# Shaping a nanobody against a DUF3037 protein

The target is a bacterial DUF3037 domain-containing protein.

Target sequence: MTQRAAASRSISYDFAVLRIVPHVYVGAFVPVGVIVHARTEEFIAMRAVEDAAALRERVSGIDHELLGRYLRACRAVAEGEPSAGPVALAPPSERFHWLTAPRSDVIQSSPIHAGLCDDPRKALDELYDRFVAIG

Starting nanobody, numbered sequentially along its chain: QVQLVESGGGLVQPGGSLRLSCAASGFTISNYWMYWVRQAPGKGPEWLSHMTPGSGNTKYTDSVKGRFTISRDNAKNTLYLQMNSLKPDDTAVYYCVAQSPSIPDLLYWGQGTQVTVSS

A model of the two together, with the target as the first chain:
Amino acid sequence: MTQRAAASRSISYDFAVLRIVPHVYVGAFVPVGVIVHARTEEFIAMRAVEDAAALRERVSGIDHELLGRYLRACRAVAEGEPSAGPVALAPPSERFHWLTAPRSDVIQSSPIHAGLCDDPRKALDELYDRFVAIG
Amino acid sequence: QVQLVESGGGLVQPGGSLRLSCAASGFTISNYWMYWVRQAPGKGPEWLSHMTPGSGNTKYTDSVKGRFTISRDNAKNTLYLQMNSLKPDDTAVYYCVAQSPSIPDLLYWGQGTQVTVSS
């Protein structure tokens, strides 16, 4: 059997943007994080603006320390840290579902979007730079 | 003061059924993520099922899907786990857990109830 150099592979992934919704009547959103899930790779990861000072630069009139705490807790779920709660013990697909589930409070998920990549970690960083790192 | 009290565990033969209850006080269960978690002897904790705040949508781990049913009674502020077709592998301590949707690292755990499936 002749061994060939591995071809770049295309990995299907899903992603969502975590957004602050400061006012229920306005369609405006402030993006603060990105979550990527690649089922075939058992991959899930999240990147977010978790520092209160950085959050203060993006949105006013809310508790930035509590918001940072919220986002750190969400990232702990994504990373499967057992102390983050029972869903952190679930497979990556269920953690992604939990993180992207509809909510009625200040932080909400965008719709889930699909993409192809050769490395889901790099896709996460690219999406974060594109949707979040403006500020 | 927040409290979760599980009940309904016990000894049951394979193929039998049990209904676990989790009575909550100090908060409204329909406002929280509610979970069932079990820990079998010599194993780590296992997420079994949860119910979303508000709408009450449910999810299950594959090993219990079709056999276990999570439900809640908001008037009694009580969560349930109906367990059917029980197997020896279901032997564990079963815990009720509540998680705040607005402060996700705020978790409340019950003390657990023992379920033993043996002939």

Every binding outcome here is computed from the interface of a predicted structure, not measured.

## CDR1 and the target's P86–V87 patch

The first round makes Y35H in the binder's CDR1, and predicted binding is greatly reduced. The tyrosine rests against target P86 and V87 and hydrogen-bonds to target W98. With histidine, the complex cannot be modelled reliably. A smaller, more polar ring may be a poor partner for these hydrophobic side chains. The starting design remains the incumbent, the best so far and the base for the next round.

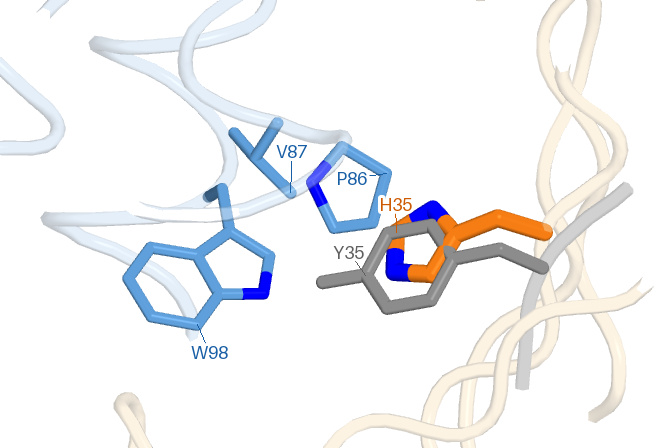
Binder Y35H beside target P86, V87 and W98, with the old side chain gray, the new one orange and target residues blue. Each close-up shows one of several predicted models, with close polar atoms joined by dashes; the text follows the consensus of the predictions, so the two can differ.

Y35F, at the same position, is computed to be strongly favorable. Phenylalanine keeps the packing against target P86 and V87 but gives up the hydrogen bond to W98. Other contacts rearrange: binder W33 reaches target H97, and binder H50 and K59 meet target E94, while binder V37 and W47 leave target P86. The patch seems to prefer a wholly nonpolar ring, perhaps because burying a hydroxyl costs more than its hydrogen bond returns. F35 is carried forward.

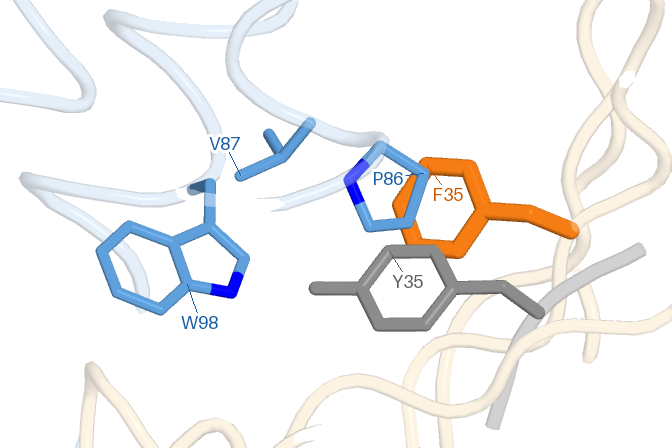
Binder Y35F with target P86, V87 and W98.

## CDR3 and its neighbors along the target's helices

In CDR3, I103T sharply reduces predicted binding. Isoleucine lies against target Y70, whereas the shorter, polar threonine only grazes it. Binder Q99 also loses its hold on target P86 and V87, suggesting that the hydrophobic contact helps position the rest of the loop.

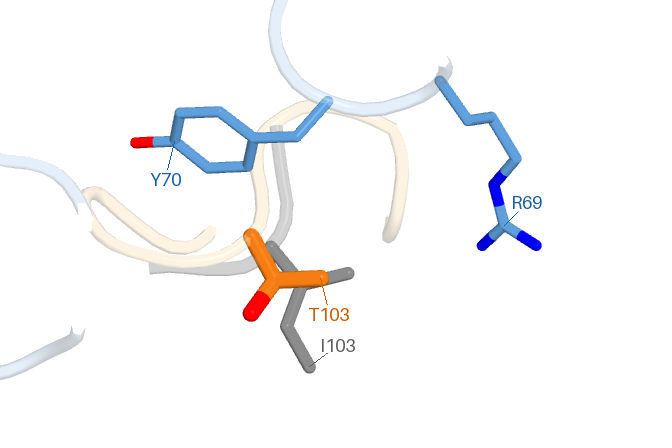
Binder I103T near target R69 and Y70.

Q99I, in the same loop, is computed to be highly unfavorable. Glutamine runs along target G85, P86 and V87 and hydrogen-bonds to the backbone of A84 and V87. The isoleucine variant has no dependable placement. Its branched hydrocarbon side chain cannot make hydrogen bonds, which probably matters even beside a hydrophobic patch.

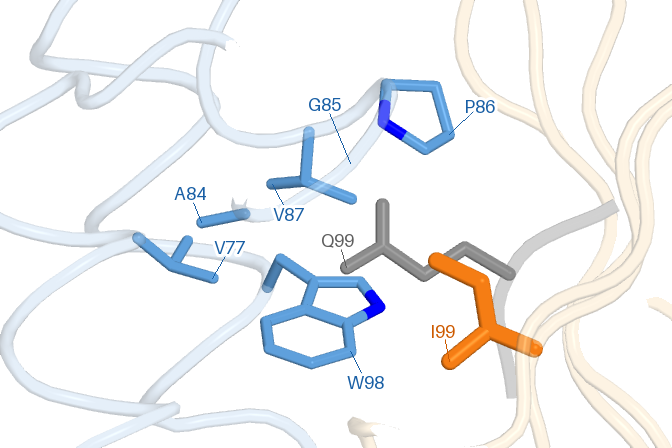
Binder Q99I among target V77, A84 to V87, and W98.

Further along CDR3 comes L107Y, and predicted binding is improved. Leucine touches only target G85. Tyrosine spreads across target A84, G85 and P86 and hydrogen-bonds to the backbone of S83. A flat ring with a polar tip plausibly suits this stretch, where small side chains leave the backbone accessible. Y107 joins F35 in the incumbent.

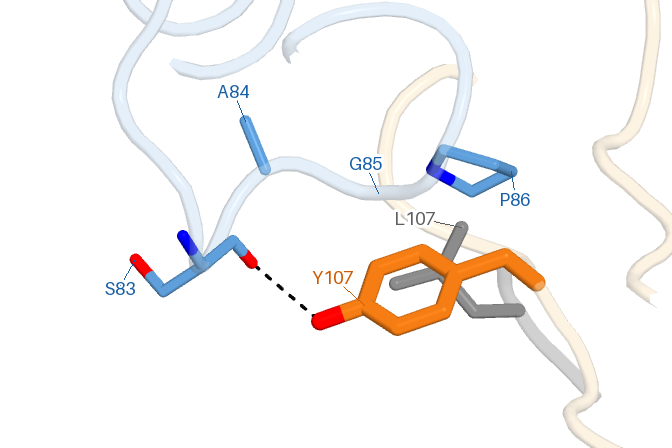
Binder L107Y alongside target S83, A84, G85 and P86.

The CDR2 substitution K59H is computed to be unfavorable. Lysine sits against target E94, and histidine keeps that contact while adding a hydrogen bond. Across the interface, however, binder Q99 loses its bonds to the backbone of target A84 and V87. That loss may outweigh the local gain, and the incumbent keeps K59.

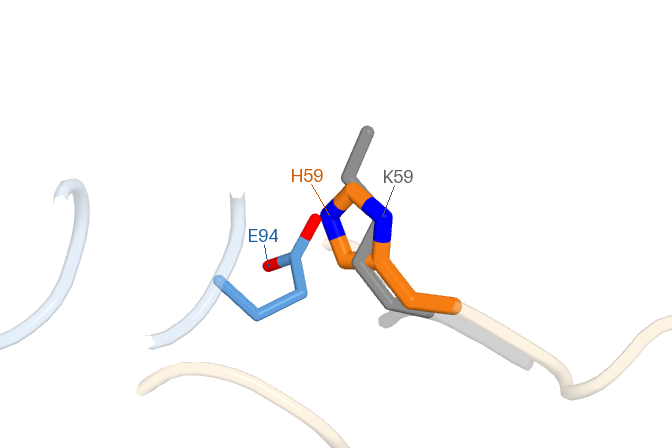
Binder K59H next to target E94.

With Q99G, back in CDR3, predicted binding is greatly reduced. The incumbent's glutamine bonds to the target backbone and fits against G85, P86, V87 and W98, while glycine makes no lasting contact. The backbone bond from binder P101 to target R103 disappears too. Taken with Q99I, this suggests that the site needs both glutamine's reach and its polar amide.

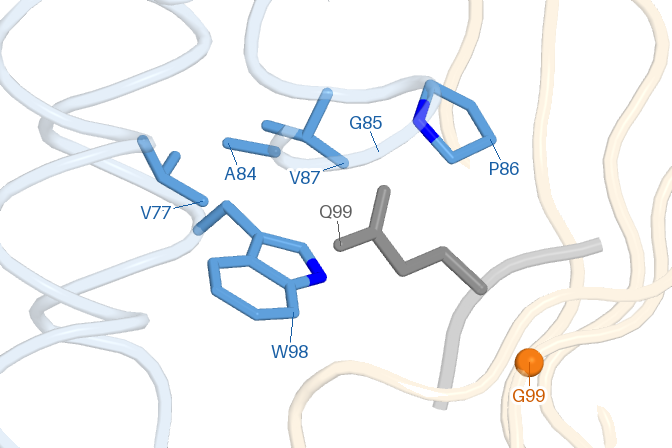
Binder Q99G with target V77, A84 to V87, and W98.

The next round pairs CDR1 and CDR3 substitutions, F35Y/P104L, and is computed to be strongly unfavorable. Tyrosine still contacts target P86 and V87. Proline, though, nestles among target Y70, A73, C74 and W98, and leucine trades these for target L66. Leaving that niche looks costly, but tyrosine has already fared worse than phenylalanine at position 35, so the drop cannot be assigned to P104L alone.

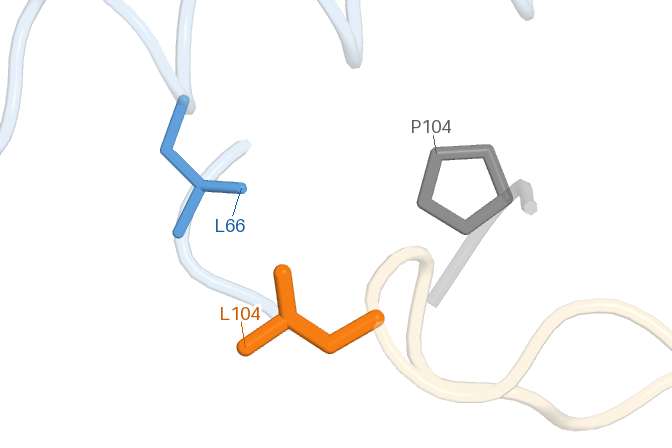
Binder P104L near target L66, with the old binder laid onto the new pose.

T52R/S100T, spanning CDR2 and CDR3, reduces predicted binding. Binder T52 hardly reaches target H97, whereas arginine hydrogen-bonds to it and forms a salt bridge with target E94. Binder position 100 keeps its backbone bond to target W98. As with K59H, gains near E94 coincide with binder Q99 losing its bonds to the target backbone. That may explain the result, though either substitution could be responsible. Neither is kept.

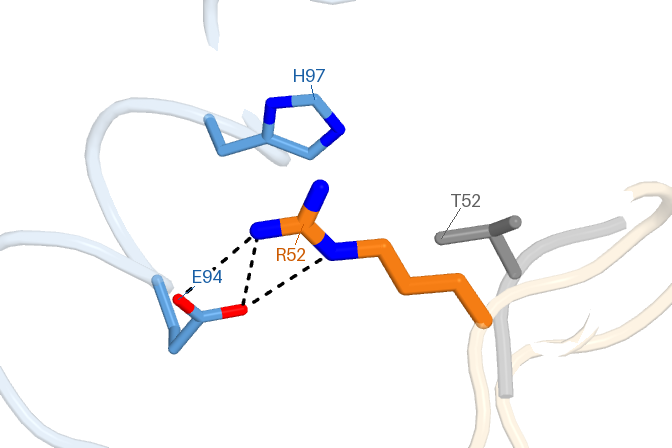
Binder T52R beside target E94 and H97.

## The surface around target W98

F35W/S102T changes CDR1 and CDR3 together and is computed to be very unfavorable. In the incumbent, binder F35 covers target P86 and V87, and binder S102 touches target D105. The variant yields no trustworthy model of the complex. Tryptophan may be too bulky for the patch, but its effect cannot be separated from threonine's.

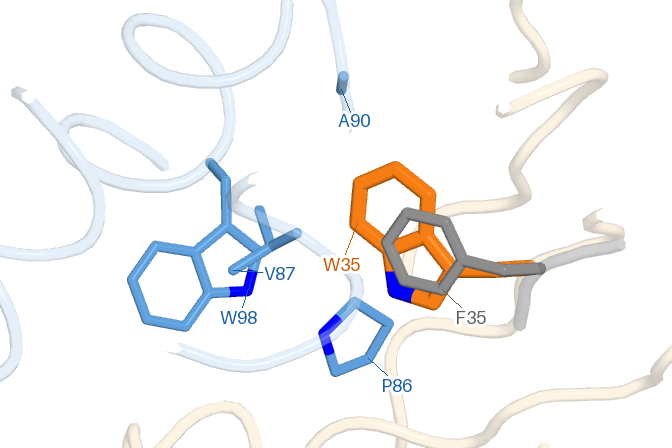
Binder F35W with target P86, V87, A90 and W98.

When CDR3 receives P104G alone, predicted binding is sharply reduced. Proline's contacts with target Y70, A73, C74 and W98 give way to an uncertain placement of the whole binder. Glycine removes both the ring that fills this niche and its restraint on the backbone, and either loss could matter.

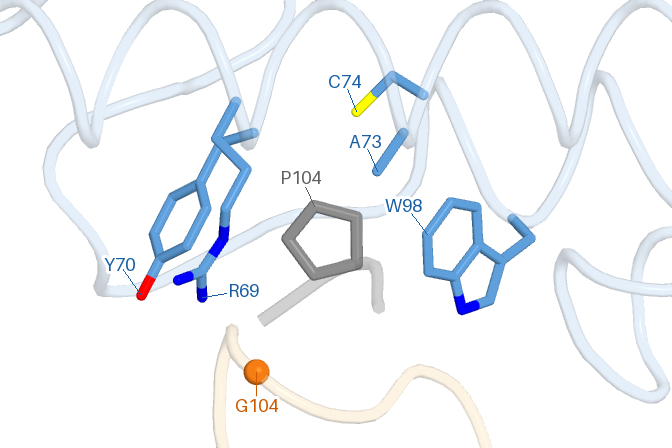
Binder P104G among target R69, Y70, A73, C74 and W98, with the variant laid onto the earlier design's pose.

W33I, in CDR1, is computed to be highly unfavorable. Tryptophan spans target H97 and W98, but isoleucine reaches only W98. The binder shifts, gaining framework contacts with target P86 while binder H50 loses target E94. The broad indole ring may help set the docking orientation.

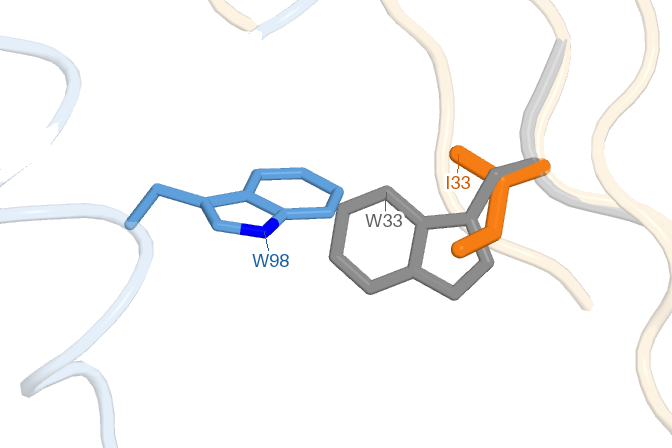
Binder W33I beside target W98, with the old binder laid onto the new pose.

The CDR3 substitution S102P leaves predicted binding greatly reduced. Serine's contact with target D105 is replaced by a faint brush against target Y70. The binder again moves, separating its W33 from target H97 and its V37 from target L89. Proline's rigid backbone probably forces a loop shape that fits less well.

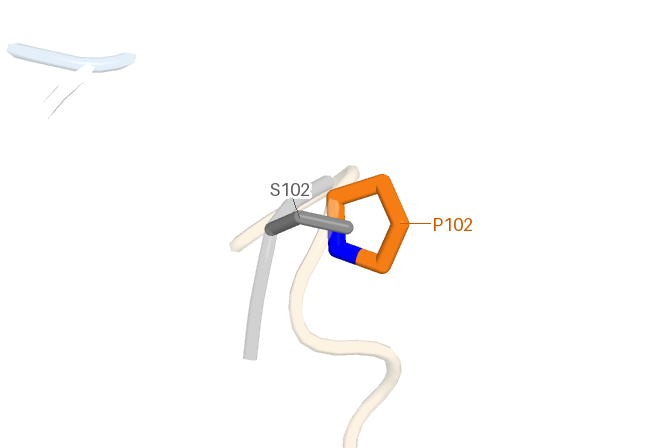
Binder S102P, with the old binder laid onto the new pose and no target residue close enough to draw.

Back in CDR1, W33F is computed to be strongly unfavorable. Where tryptophan lies across target H97 and W98, phenylalanine gives no reliable binding arrangement to inspect. Together with W33I, this suggests that being hydrophobic or aromatic is not enough, and that the larger indole matters. The incumbent still carries only Y35F/L107Y.

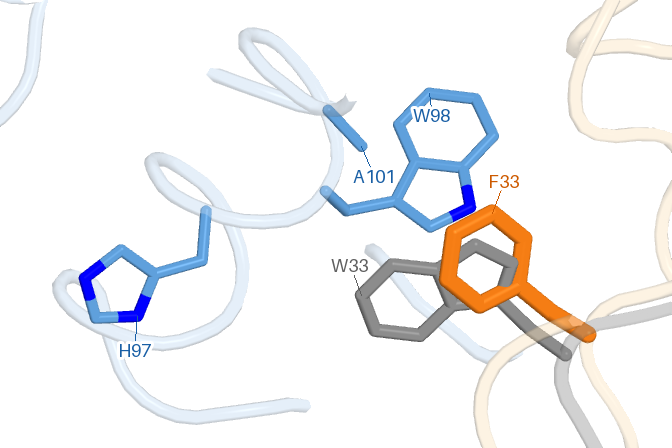
Binder W33F with target H97, W98 and A101.

## CDR3 and the target's P102–D105 loop

P101N/Y107H, both in CDR3, improves predicted binding. Asparagine keeps proline's backbone hydrogen bond to target R103, adds one to the backbone of target P102, and settles against W98 and R103. Histidine preserves tyrosine's bond to target S83 and its packing on G85 and P86, though not A84. Elsewhere, binder S102 bonds to target S104, and binder K59 forms a salt bridge with target E94 as binder H50 loses its hydrogen bond there. Asparagine's amide plausibly suits the target loop's backbone, but no round isolates either substitution. Both enter the incumbent.

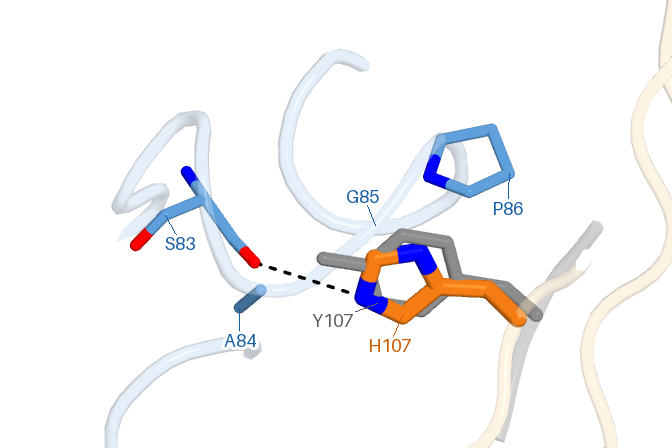
Binder Y107H alongside target S83, A84, G85 and P86.

With K59R/S102Y, in CDR2 and CDR3, predicted binding is essentially unchanged. Arginine retains lysine's positive charge and its salt bridge with target E94. Tyrosine gives up serine's contact with target D105 and its bond to the backbone of target S104. It still hydrogen-bonds to the S104 side chain and leans on R103 and S104. These exchanges may roughly cancel, and the incumbent stays.

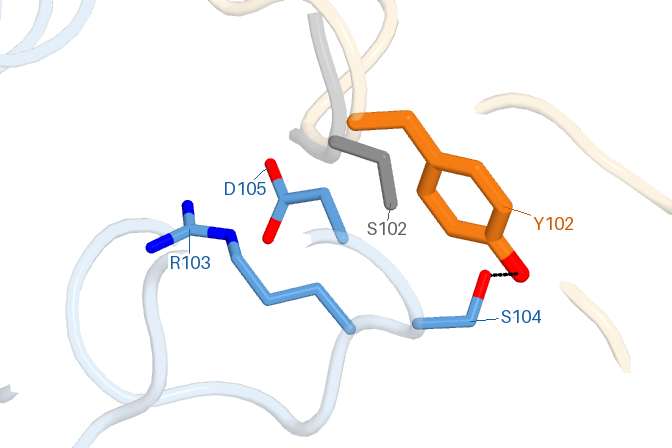
Binder S102Y near target R103, S104 and D105.

## What this target wants from a binder

The best design overall carries Y35F/P101N/L107H. Its interface is modelled with confidence, and its predicted binding is greatly improved over the start.

Final sequence: QVQLVESGGGLVQPGGSLRLSCAASGFTISNYWMFWVRQAPGKGPEWLSHMTPGSGNTKYTDSVKGRFTISRDNAKNTLYLQMNSLKPDDTAVYYCVAQSNSIPDLHYWGQGTQVTVSS

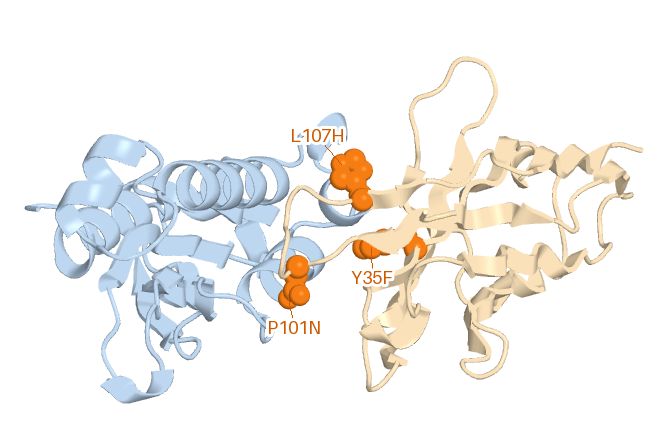
The whole final complex, with the target pale blue, the binder pale orange and side chains that differ from the start as orange spheres.

The predictions favor a closely fitted hydrophobic core. On the binder, that means tryptophan at 33 against target H97 and W98, and phenylalanine at 35 over target P86 and V87. It also means isoleucine at 103 on target Y70, and proline at 104 among target Y70, A73, C74 and W98.

Around that core, they favor polar side chains that reach the target's backbone: glutamine at binder position 99, a hydrogen-bonding ring such as tyrosine or histidine at 107, and asparagine at 101, tested only together with H107. A positive charge at binder position 59 appears to suit target E94. Binder V37, P45 and W47 cover target L89, and binder D105 pairs with target R69, though no round tests these positions.

The predictions argue against shrinking binder residues 33, 103 or 104, placing a polar ring at 35, or putting proline at 102. They also disfavor added contacts near target E94 when these come with the loss of binder Q99's hydrogen bonds to the target backbone.